User: The target is a helix-turn-helix domain-containing protein from Lactobacillaceae, possibly just one domain of it.

Target sequence: MDDAEKYLRTRSQQDPEFASDYKQAKLNQQLGYAVWQLRNDMGLSVKDFAVKIGQTEQEVSAMEDGSKELTVKELAQIAEKTQRKINFQFS

Starting nanobody (VHH) binder: QVQLQESGGGLVQAGGSLRLSCAASGSIFSFDRMGWYRQAPGKQREFVAISGGKLTFYAGSVKGRFTISRDNAKNTVYLQMNSLEPEDTAVYYCNVKEGSDHYWGQGTQVTVSA

The predicted pose of the binder on its target:
């Protein structure tokens, strides 16, 4: 186990707020990847996708790299503008 | 299949700054995390800075002096190193983690003279 993994595990055990933030960051990254995949499936540049969903290029980039916390409202707007459906499950 | 190419290492006097770059080649990926590690002579490799989503983490010895950043459009990770100390002398490695897999660059030497 590398020392970064040990650090992350130990800190998560010691600090519930850090553990919560880390889980949120991983989820944001998963959602960002889903947005990136949607854009690439449509064959669109960041610029053209931004226009299509009514957002800036900076905002699209922040979604895709996981630095933005996407809301359900924002996901619904993306789905509407791209004529897609959202499905999710708890596992 | 991720190939990593580091650059920006060199010799610098104590108190100086360097910026390291790590470009990923191949297909665009969603990484679990990217980061920088270092290995000084006679020591085990240690993490320096990690980026995953919006969160960044630093080893205690570099916190406040080093800053990791990303340019996802270029698949590039940067390490800005300020207020360098002789103890920062090491080979610095770029790392990408995807699932349980680690991908490493060849390393770039950073030497900080007193």
């Amino acid at each position: 186990m590398d020392d970064a993994e040990k650090y992350l595990r130990t800190r998560s055990q010691q600090d519930p707020e850090f553990a919560s933030d880390y889980k949120q960051a991983k989820l944001n990254q998963q959602l960002g990847y889903a947005v990136w995949q949607l854009r690439n499936d449509m064959g669109l540049s960041v610029k053209d996708f931004a226009v299509k969903i009514g957002q800036t290029e900076q905002e699209v980039s922040a979604m895709e790299d996981g630095s933005k916390e996407l809301t359900v409202k924002e996901l619904a707007q993306i789905a509407e503008k791209t004529q897609r459906k959202i499905n999710f499950q708890f596992s | 299949q991720v190939q990593l190419q580091e650059s920006g290492g060199g010799l610098v006097q104590a108190g100086g700054s360097l910026r390291l770059s790590c470009a990923a080649s191949g297909s665009i990926f969603s990484f679990d995390r990217m980061g920088w590690y270092r290995q000084a002579p006679g020591k085990q490799r240690e993490f320096v800075a990690i980026s995953g989503g919006k969160l960044t983490f630093y080893a205690g010895s570099v916190k406040g002096r080093f800053t990791i950043s990303r340019d996802n459009a270029k698949n590039t990770v940067y390490l800005q190193m300020n207020s360098l100390e002789p103890e920062d002398t090491a080979v610095y490695y770029c790392n990408v983690k995807e699932g349980s897999d680690h991908y490493w660059g060849q390393g770039t030497q950073v030497t900080v003279s007193a």

Which site are we considering?

Expert: A mostly helical target surface, with acidic residues such as E5 and D65, polar Q29, and aromatics including Y7, Y22, Y33 and W36. Numbering is sequential along each chain, with no antibody scheme. All structures and binding effects here are computed estimates, not measurements.

User: Is the F31S/K54H variant expected to keep, gain or lose binding relative to the start?

Expert: It is likely to lose binding. Neither design docks confidently, so contacts cannot explain these changes in the binder's CDR1 and CDR2 loops. The start remains the reference, meaning the best design so far, on which each trial builds.

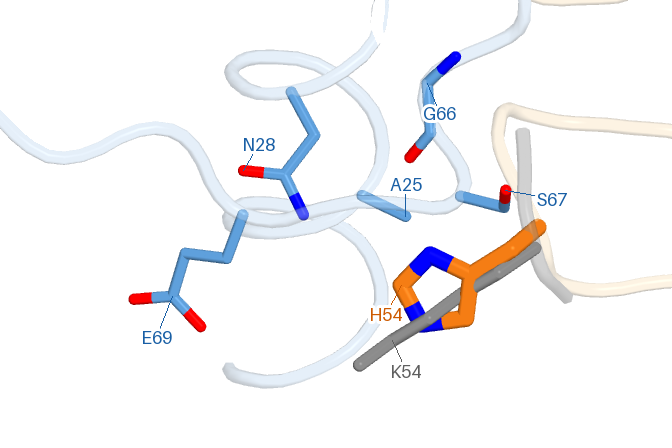
K54H near target G66 and S67, with the old side chain gray, the new one orange and target residues blue. Only one of the repeated predictions is pictured each time, with dashes for its possible hydrogen bonds; some don't hold up in repeat predictions, and the text doesn't count them.

User: Should S30R be considered a downgrade?

Expert: No, a large predicted upgrade. The binder now settles into a defined pose, with R30 in CDR1 against target Y33. Arginine's length and flat, charged tip plausibly suit that ring better than a short serine. S30R enters the reference.

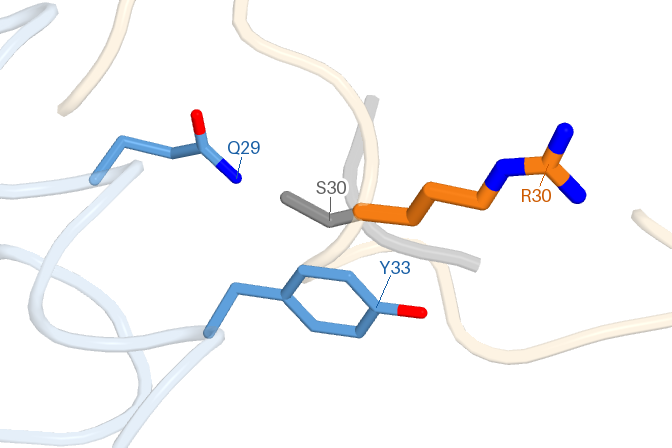
S30R with target Q29 and Y33.

User: How would you describe the impact of F31R/D32G on binding?

Expert: Positive, most likely, and both changes carry forward. Binder F31 forms a backbone hydrogen bond to target Q29, while D32 only grazes target K26 and Q29. Afterwards, G32 supplies that bond and R31 lies against target Y33. Binder R30 gains contacts with target Q29 and W36, while binder F29 leaves target W36, E64 and D65. Glycine's flexibility may let CDR1 rearrange, but neither change is isolated.

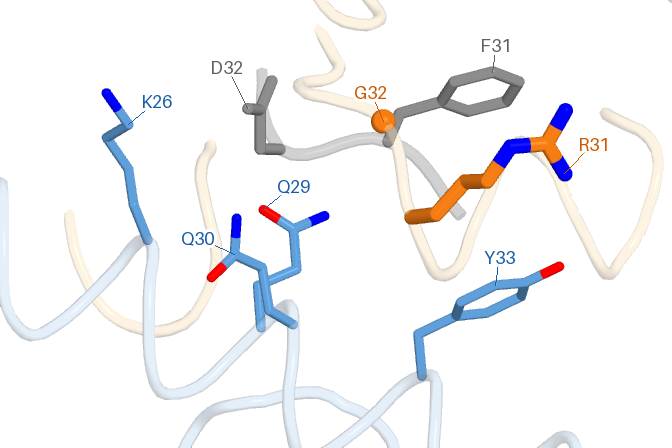
F31R/D32G with target K26, Q29 and Y33.

User: Does G53L keep, gain or lose binding?

Expert: It likely keeps it. In CDR2, glycine hardly reaches target Q29, whereas leucine nestles against target Y22, A25, K26 and Q29. Losses elsewhere may offset this, including binder F47's contacts with target D3 and Y7. The reference keeps G53.

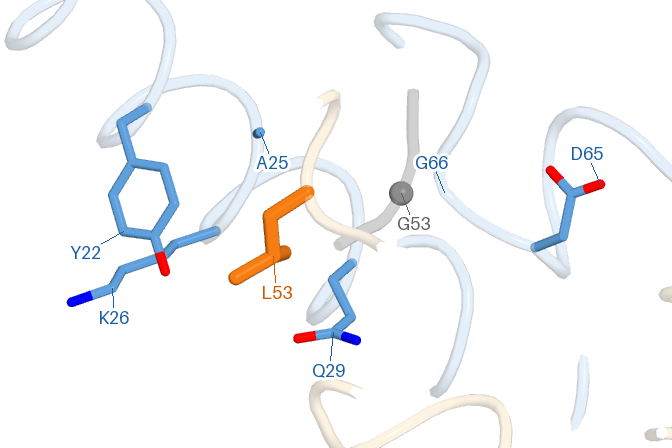
G53L with target Y22, A25, K26 and Q29.

User: Is S27I/G32N a step down from the reference?

Expert: Yes, a large predicted downgrade, so it is dropped. In the reference, binder S27 rests on target W36 and the G32 backbone bonds to target Q29. The variant has no reliable placement, and this trial cannot tell which CDR1 change is responsible.

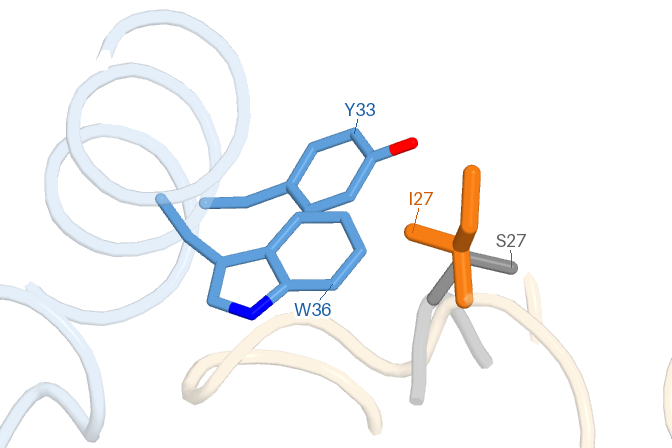
S27I, laid onto the earlier design's pose, with target Y33 and W36.

User: What is the impact of S27I/R30W?

Expert: Strongly negative, most likely. Binder I27 loses serine's contact with target W36. W30 keeps the backbone bond to target Q29 but trades target Y33 and W36 for E64 and D65. S27I appears in two poor variants, making it suspect without isolating it. The reference stands.

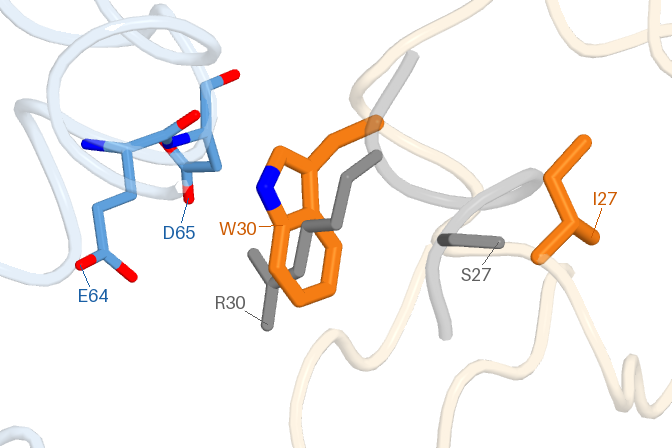
S27I/R30W with target E64 and D65, the old binder laid onto the new pose.

User: Would R31N keep, gain or lose binding?

Expert: It would likely lose binding. Both side chains lean on target Y33, and binder S27 even gains contact with that ring, so the contacts do not explain the loss. R31 stays.

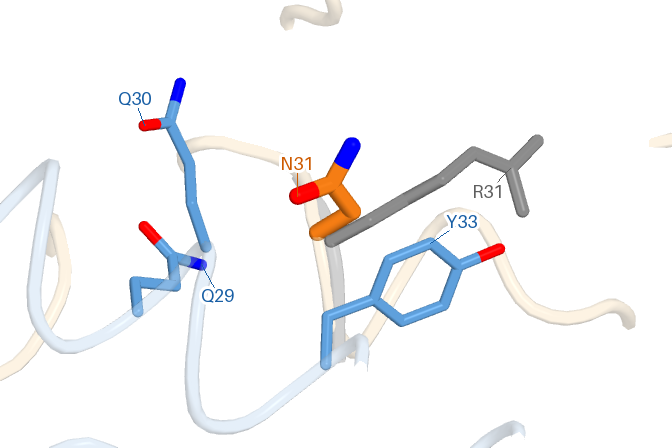
R31N with target Q29, Q30 and Y33.

User: Does G53Y/F57G count as a downgrade?

Expert: No, essentially a lateral move in predicted binding. Binder Y53 packs against target Q29, D65 and G66, far more than glycine offers. Meanwhile, removing binder F57's ring gives up a hydrophobic patch of target Y7, L8, F18 and Y22. The two CDR2 changes may cancel out, and neither is kept.

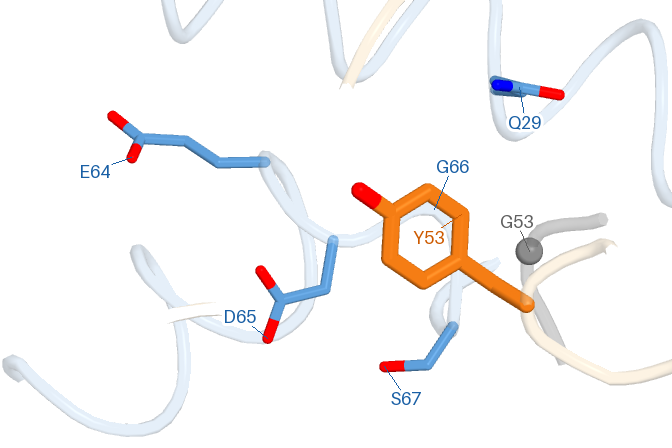
G53Y with target Q29, D65 and G66.

User: How does R31F/R33K affect binding?

Expert: Very negatively, most likely. In the reference, binder R31 contacts target Y33 and binder R33 forms a salt bridge with target E5; the variant cannot be placed confidently. Since an earlier design docks with F31, lysine may be a poor substitute for arginine's forked tip at 33, though that is untested alone. Both arginines stay.

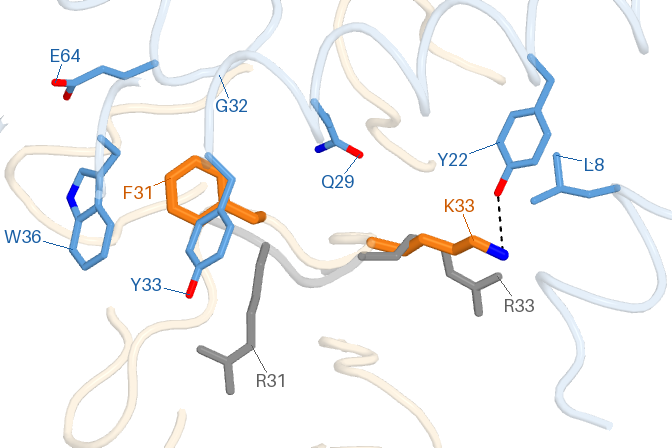
R31F/R33K with target Y22, Q29, Y33 and W36.

User: Is I50L/G53R expected to keep, gain or lose binding?

Expert: It is likely to lose a great deal. In CDR2, position 50 shifts from target A4 to L8, and R53 reaches target A25, Q29 and the D65 backbone. Binder framework residue F47 loses target D3 and Y7, but that also happens with the neutral G53L, so it hardly explains the whole drop. The reference is unchanged.

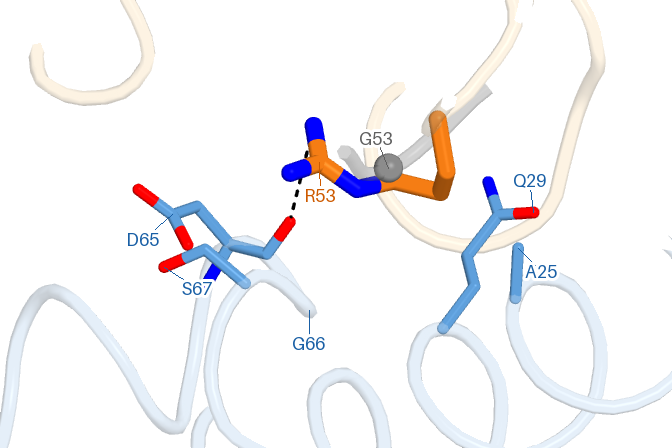
G53R with target A25, Q29 and D65.

User: Should G32N/G52P be considered a downgrade?

Expert: No, a predicted upgrade, and the new reference. Binder N32 retains the backbone bond to target Q29. P52 sits against target Y22, where glycine only brushes target A25 and Q29, and binder R31 gains a hydrogen bond to target Y33. Proline may stiffen CDR2 while offering a nonpolar face to the tyrosine, although the gain belongs to the pair.

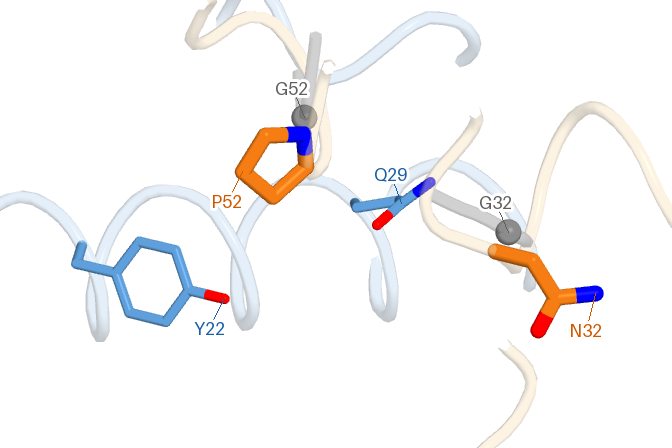
G32N/G52P with target Y22 and Q29.

User: What is the impact of G53L on this reference?

Expert: Strongly negative, most likely, so it is discarded. Binder G53 now makes a backbone hydrogen bond to target Q29. Leucine replaces it with packing against target A25, K26 and Q29, while binder S27, R31 and N32 each lose an interaction. The same change is neutral earlier, which suggests that the loops carrying P52 and N32 accommodate bulk less easily.

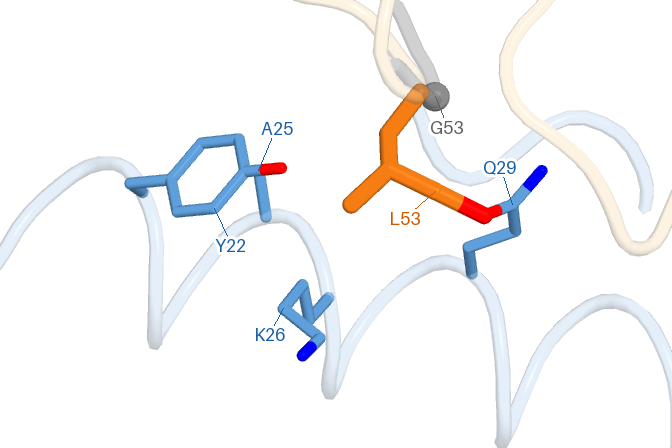
G53L beside target Y22, A25, K26 and Q29.

User: Does G53K/L55Y keep, gain or lose binding?

Expert: It likely loses heavily. Binder K53 gives up the bond to target Q29 and finds no stable partner. Position 55 keeps target A25 but exchanges Y22 for D21, and binder R31 loses its hydrogen bond to target Y33. Either change could contribute, and neither carries forward.

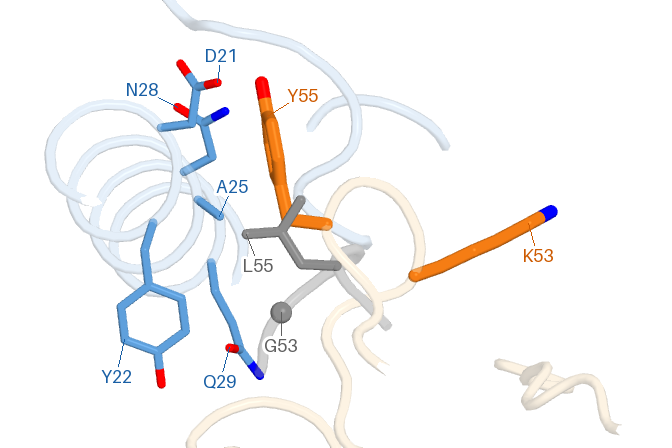
G53K/L55Y with target D21, Y22, A25 and Q29.

User: Is R33Y/K97Q a downgrade?

Expert: Yes, a large one in the predictions. Binder R33 and, in CDR3, K97 both engage target E5, by a salt bridge and by packing respectively. With both replaced, no dependable pose emerges. That acidic residue probably favors positive partners, and the reference retains both.

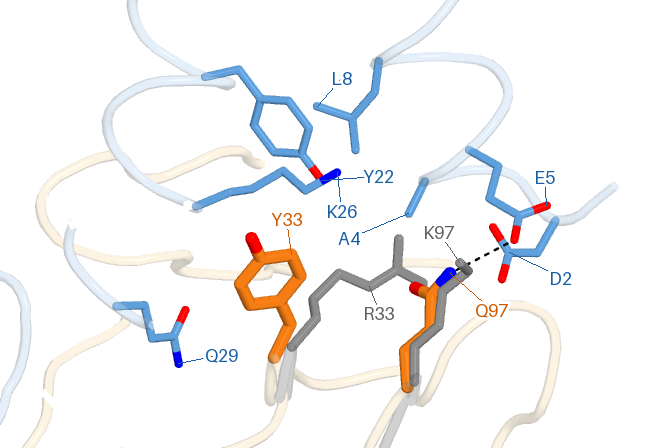
R33Y/K97Q with target D2, A4, E5 and L8.

User: How would you describe the impact of G26S?

Expert: Negligible, most likely. At the edge of CDR1, glycine skims target W36 and serine makes no lasting contact. Binder F29 gains a backbone bond to target Q29, while binder S27 and H102 lose target Y33 and D2, respectively. The reference stands.

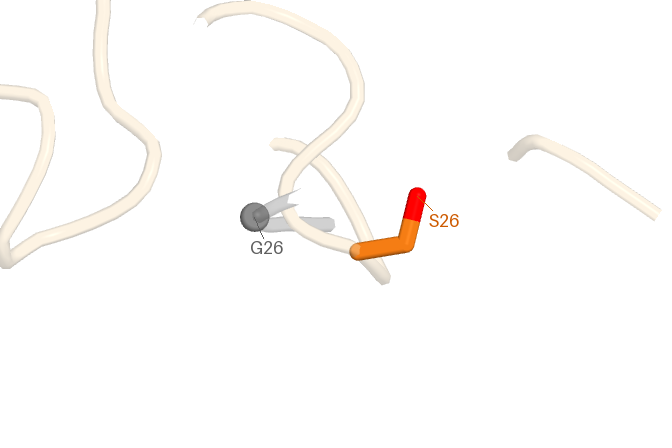
G26S, the old binder laid onto the new pose, with no target residue close enough to draw.

User: Would G53N keep, gain or lose binding?

Expert: It would likely lose binding. Asparagine lies against target A25 and Q29 but lacks glycine's backbone bond to Q29, although binder P52 picks one up. Even a modest side chain seems to fit this loop less well, so G53 stays.

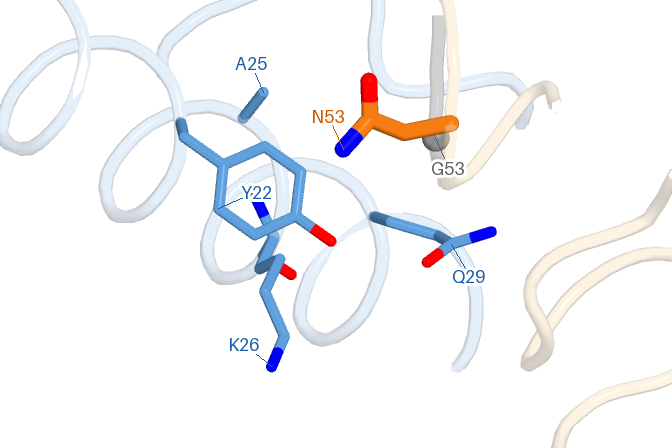
G53N with target Y22, A25, K26 and Q29.

User: Is K54N a step down?

Expert: No, it is predicted to be a sideways move. Binder N54 keeps lysine's contacts with target loop residues G66 and S67 but lets go of D65. Binder R30 forms a salt bridge with that aspartate, perhaps compensating. The reference keeps K54.

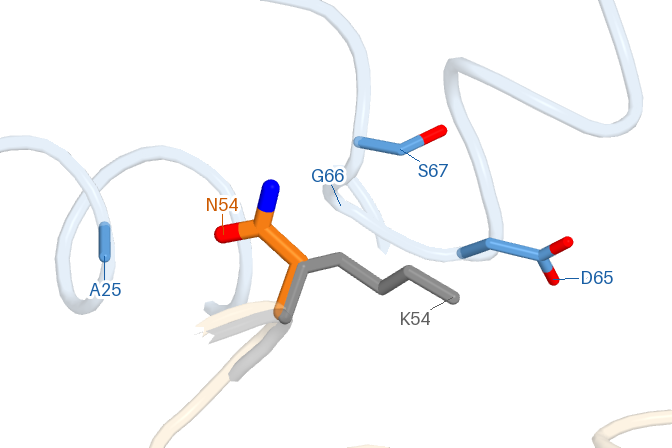
K54N with target D65, G66 and S67.

User: What effect does G26S/N32G have?

Expert: Positive, most likely, and it becomes the reference. Binder S26 has no steady partner, and G32 preserves the backbone bond to target Q29. Binder F29 gains a backbone bond to Q29 as binder G53 loses its own, and R30 adds a salt bridge to target D65 and a hydrogen bond to the target E64 backbone. Since G26S alone is neutral, restoring glycine seems to matter, alone or together with S26, perhaps by freeing CDR1 to adjust.

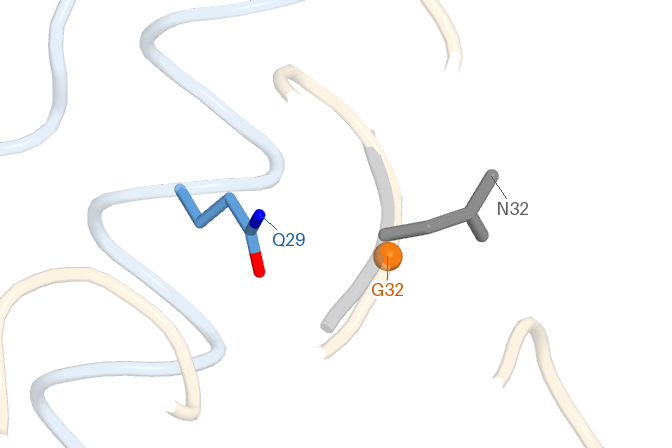
N32G with target Q29.

User: Is R30K/G32W expected to keep, gain or lose binding?

Expert: A large loss is likely. Binder K30 still rests on target Y33 and W36 but lacks arginine's bonds to target Q29, E64 and D65. Binder W32 hydrogen-bonds to target Y22 and packs broadly nearby, yet loses the backbone bond to Q29. The added packing apparently cannot replace that polar network, though the changes are not separated. The reference holds.

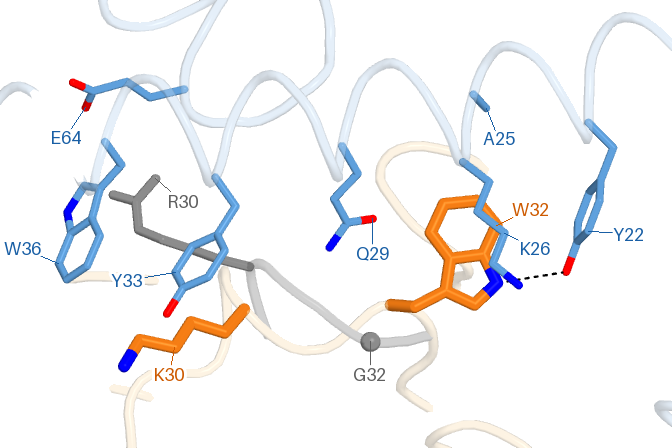
R30K/G32W with target Y22, Q29, Y33, W36 and E64.

User: Which design is best overall?

Expert: The one carrying G26S/S30R/F31R/D32G/G52P. It has a confidently modelled interface and is predicted to bind far better than the start.

Final sequence: QVQLQESGGGLVQAGGSLRLSCAASSSIFRRGRMGWYRQAPGKQREFVAISPGKLTFYAGSVKGRFTISRDNAKNTVYLQMNSLEPEDTAVYYCNVKEGSDHYWGQGTQVTVSA

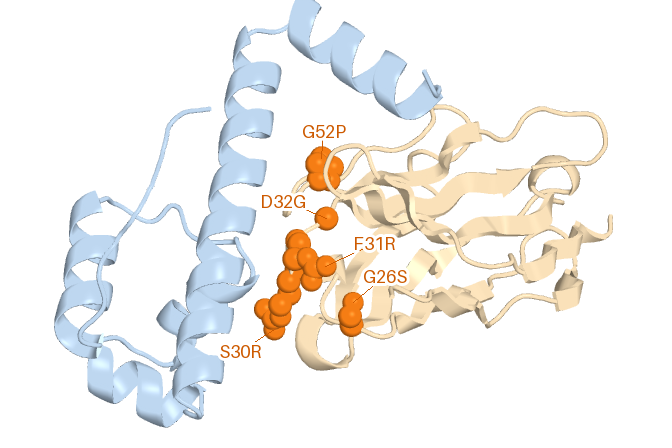
The final complex, with the target pale blue, the binder pale orange and side chains that differ from the start as orange spheres.

User: What does this target want from a binder?

Expert: The predictions favor an arginine-rich CDR1. Binder R30 spans target Y33, W36, E64 and D65, and R31 covers target Y33, where arginine outperforms asparagine. Binder R33 and K97 supply positive charge for target E5. The binder backbone at 29, 30 and 32 hydrogen-bonds to target Q29, with glycine favored at 32, and small S27 fits against target W36.

They also favor hydrophobic cover: binder F47, I50 and F57 over target A4, Y7, L8 and F18, with P52 on target Y22 and L55 on target A25. Binder framework residues Y37 and N72 add hydrogen bonds to target D2 and D65, while positions 26 and 54 tolerate serine and asparagine, respectively.

The predictions argue against replacing binder G53 once P52 is present and, from paired changes, against isoleucine at 27, tryptophan at 32 or lysine in place of R30 or R33. Extra packing is not favored when it costs the CDR1 hydrogen bonds to target Q29.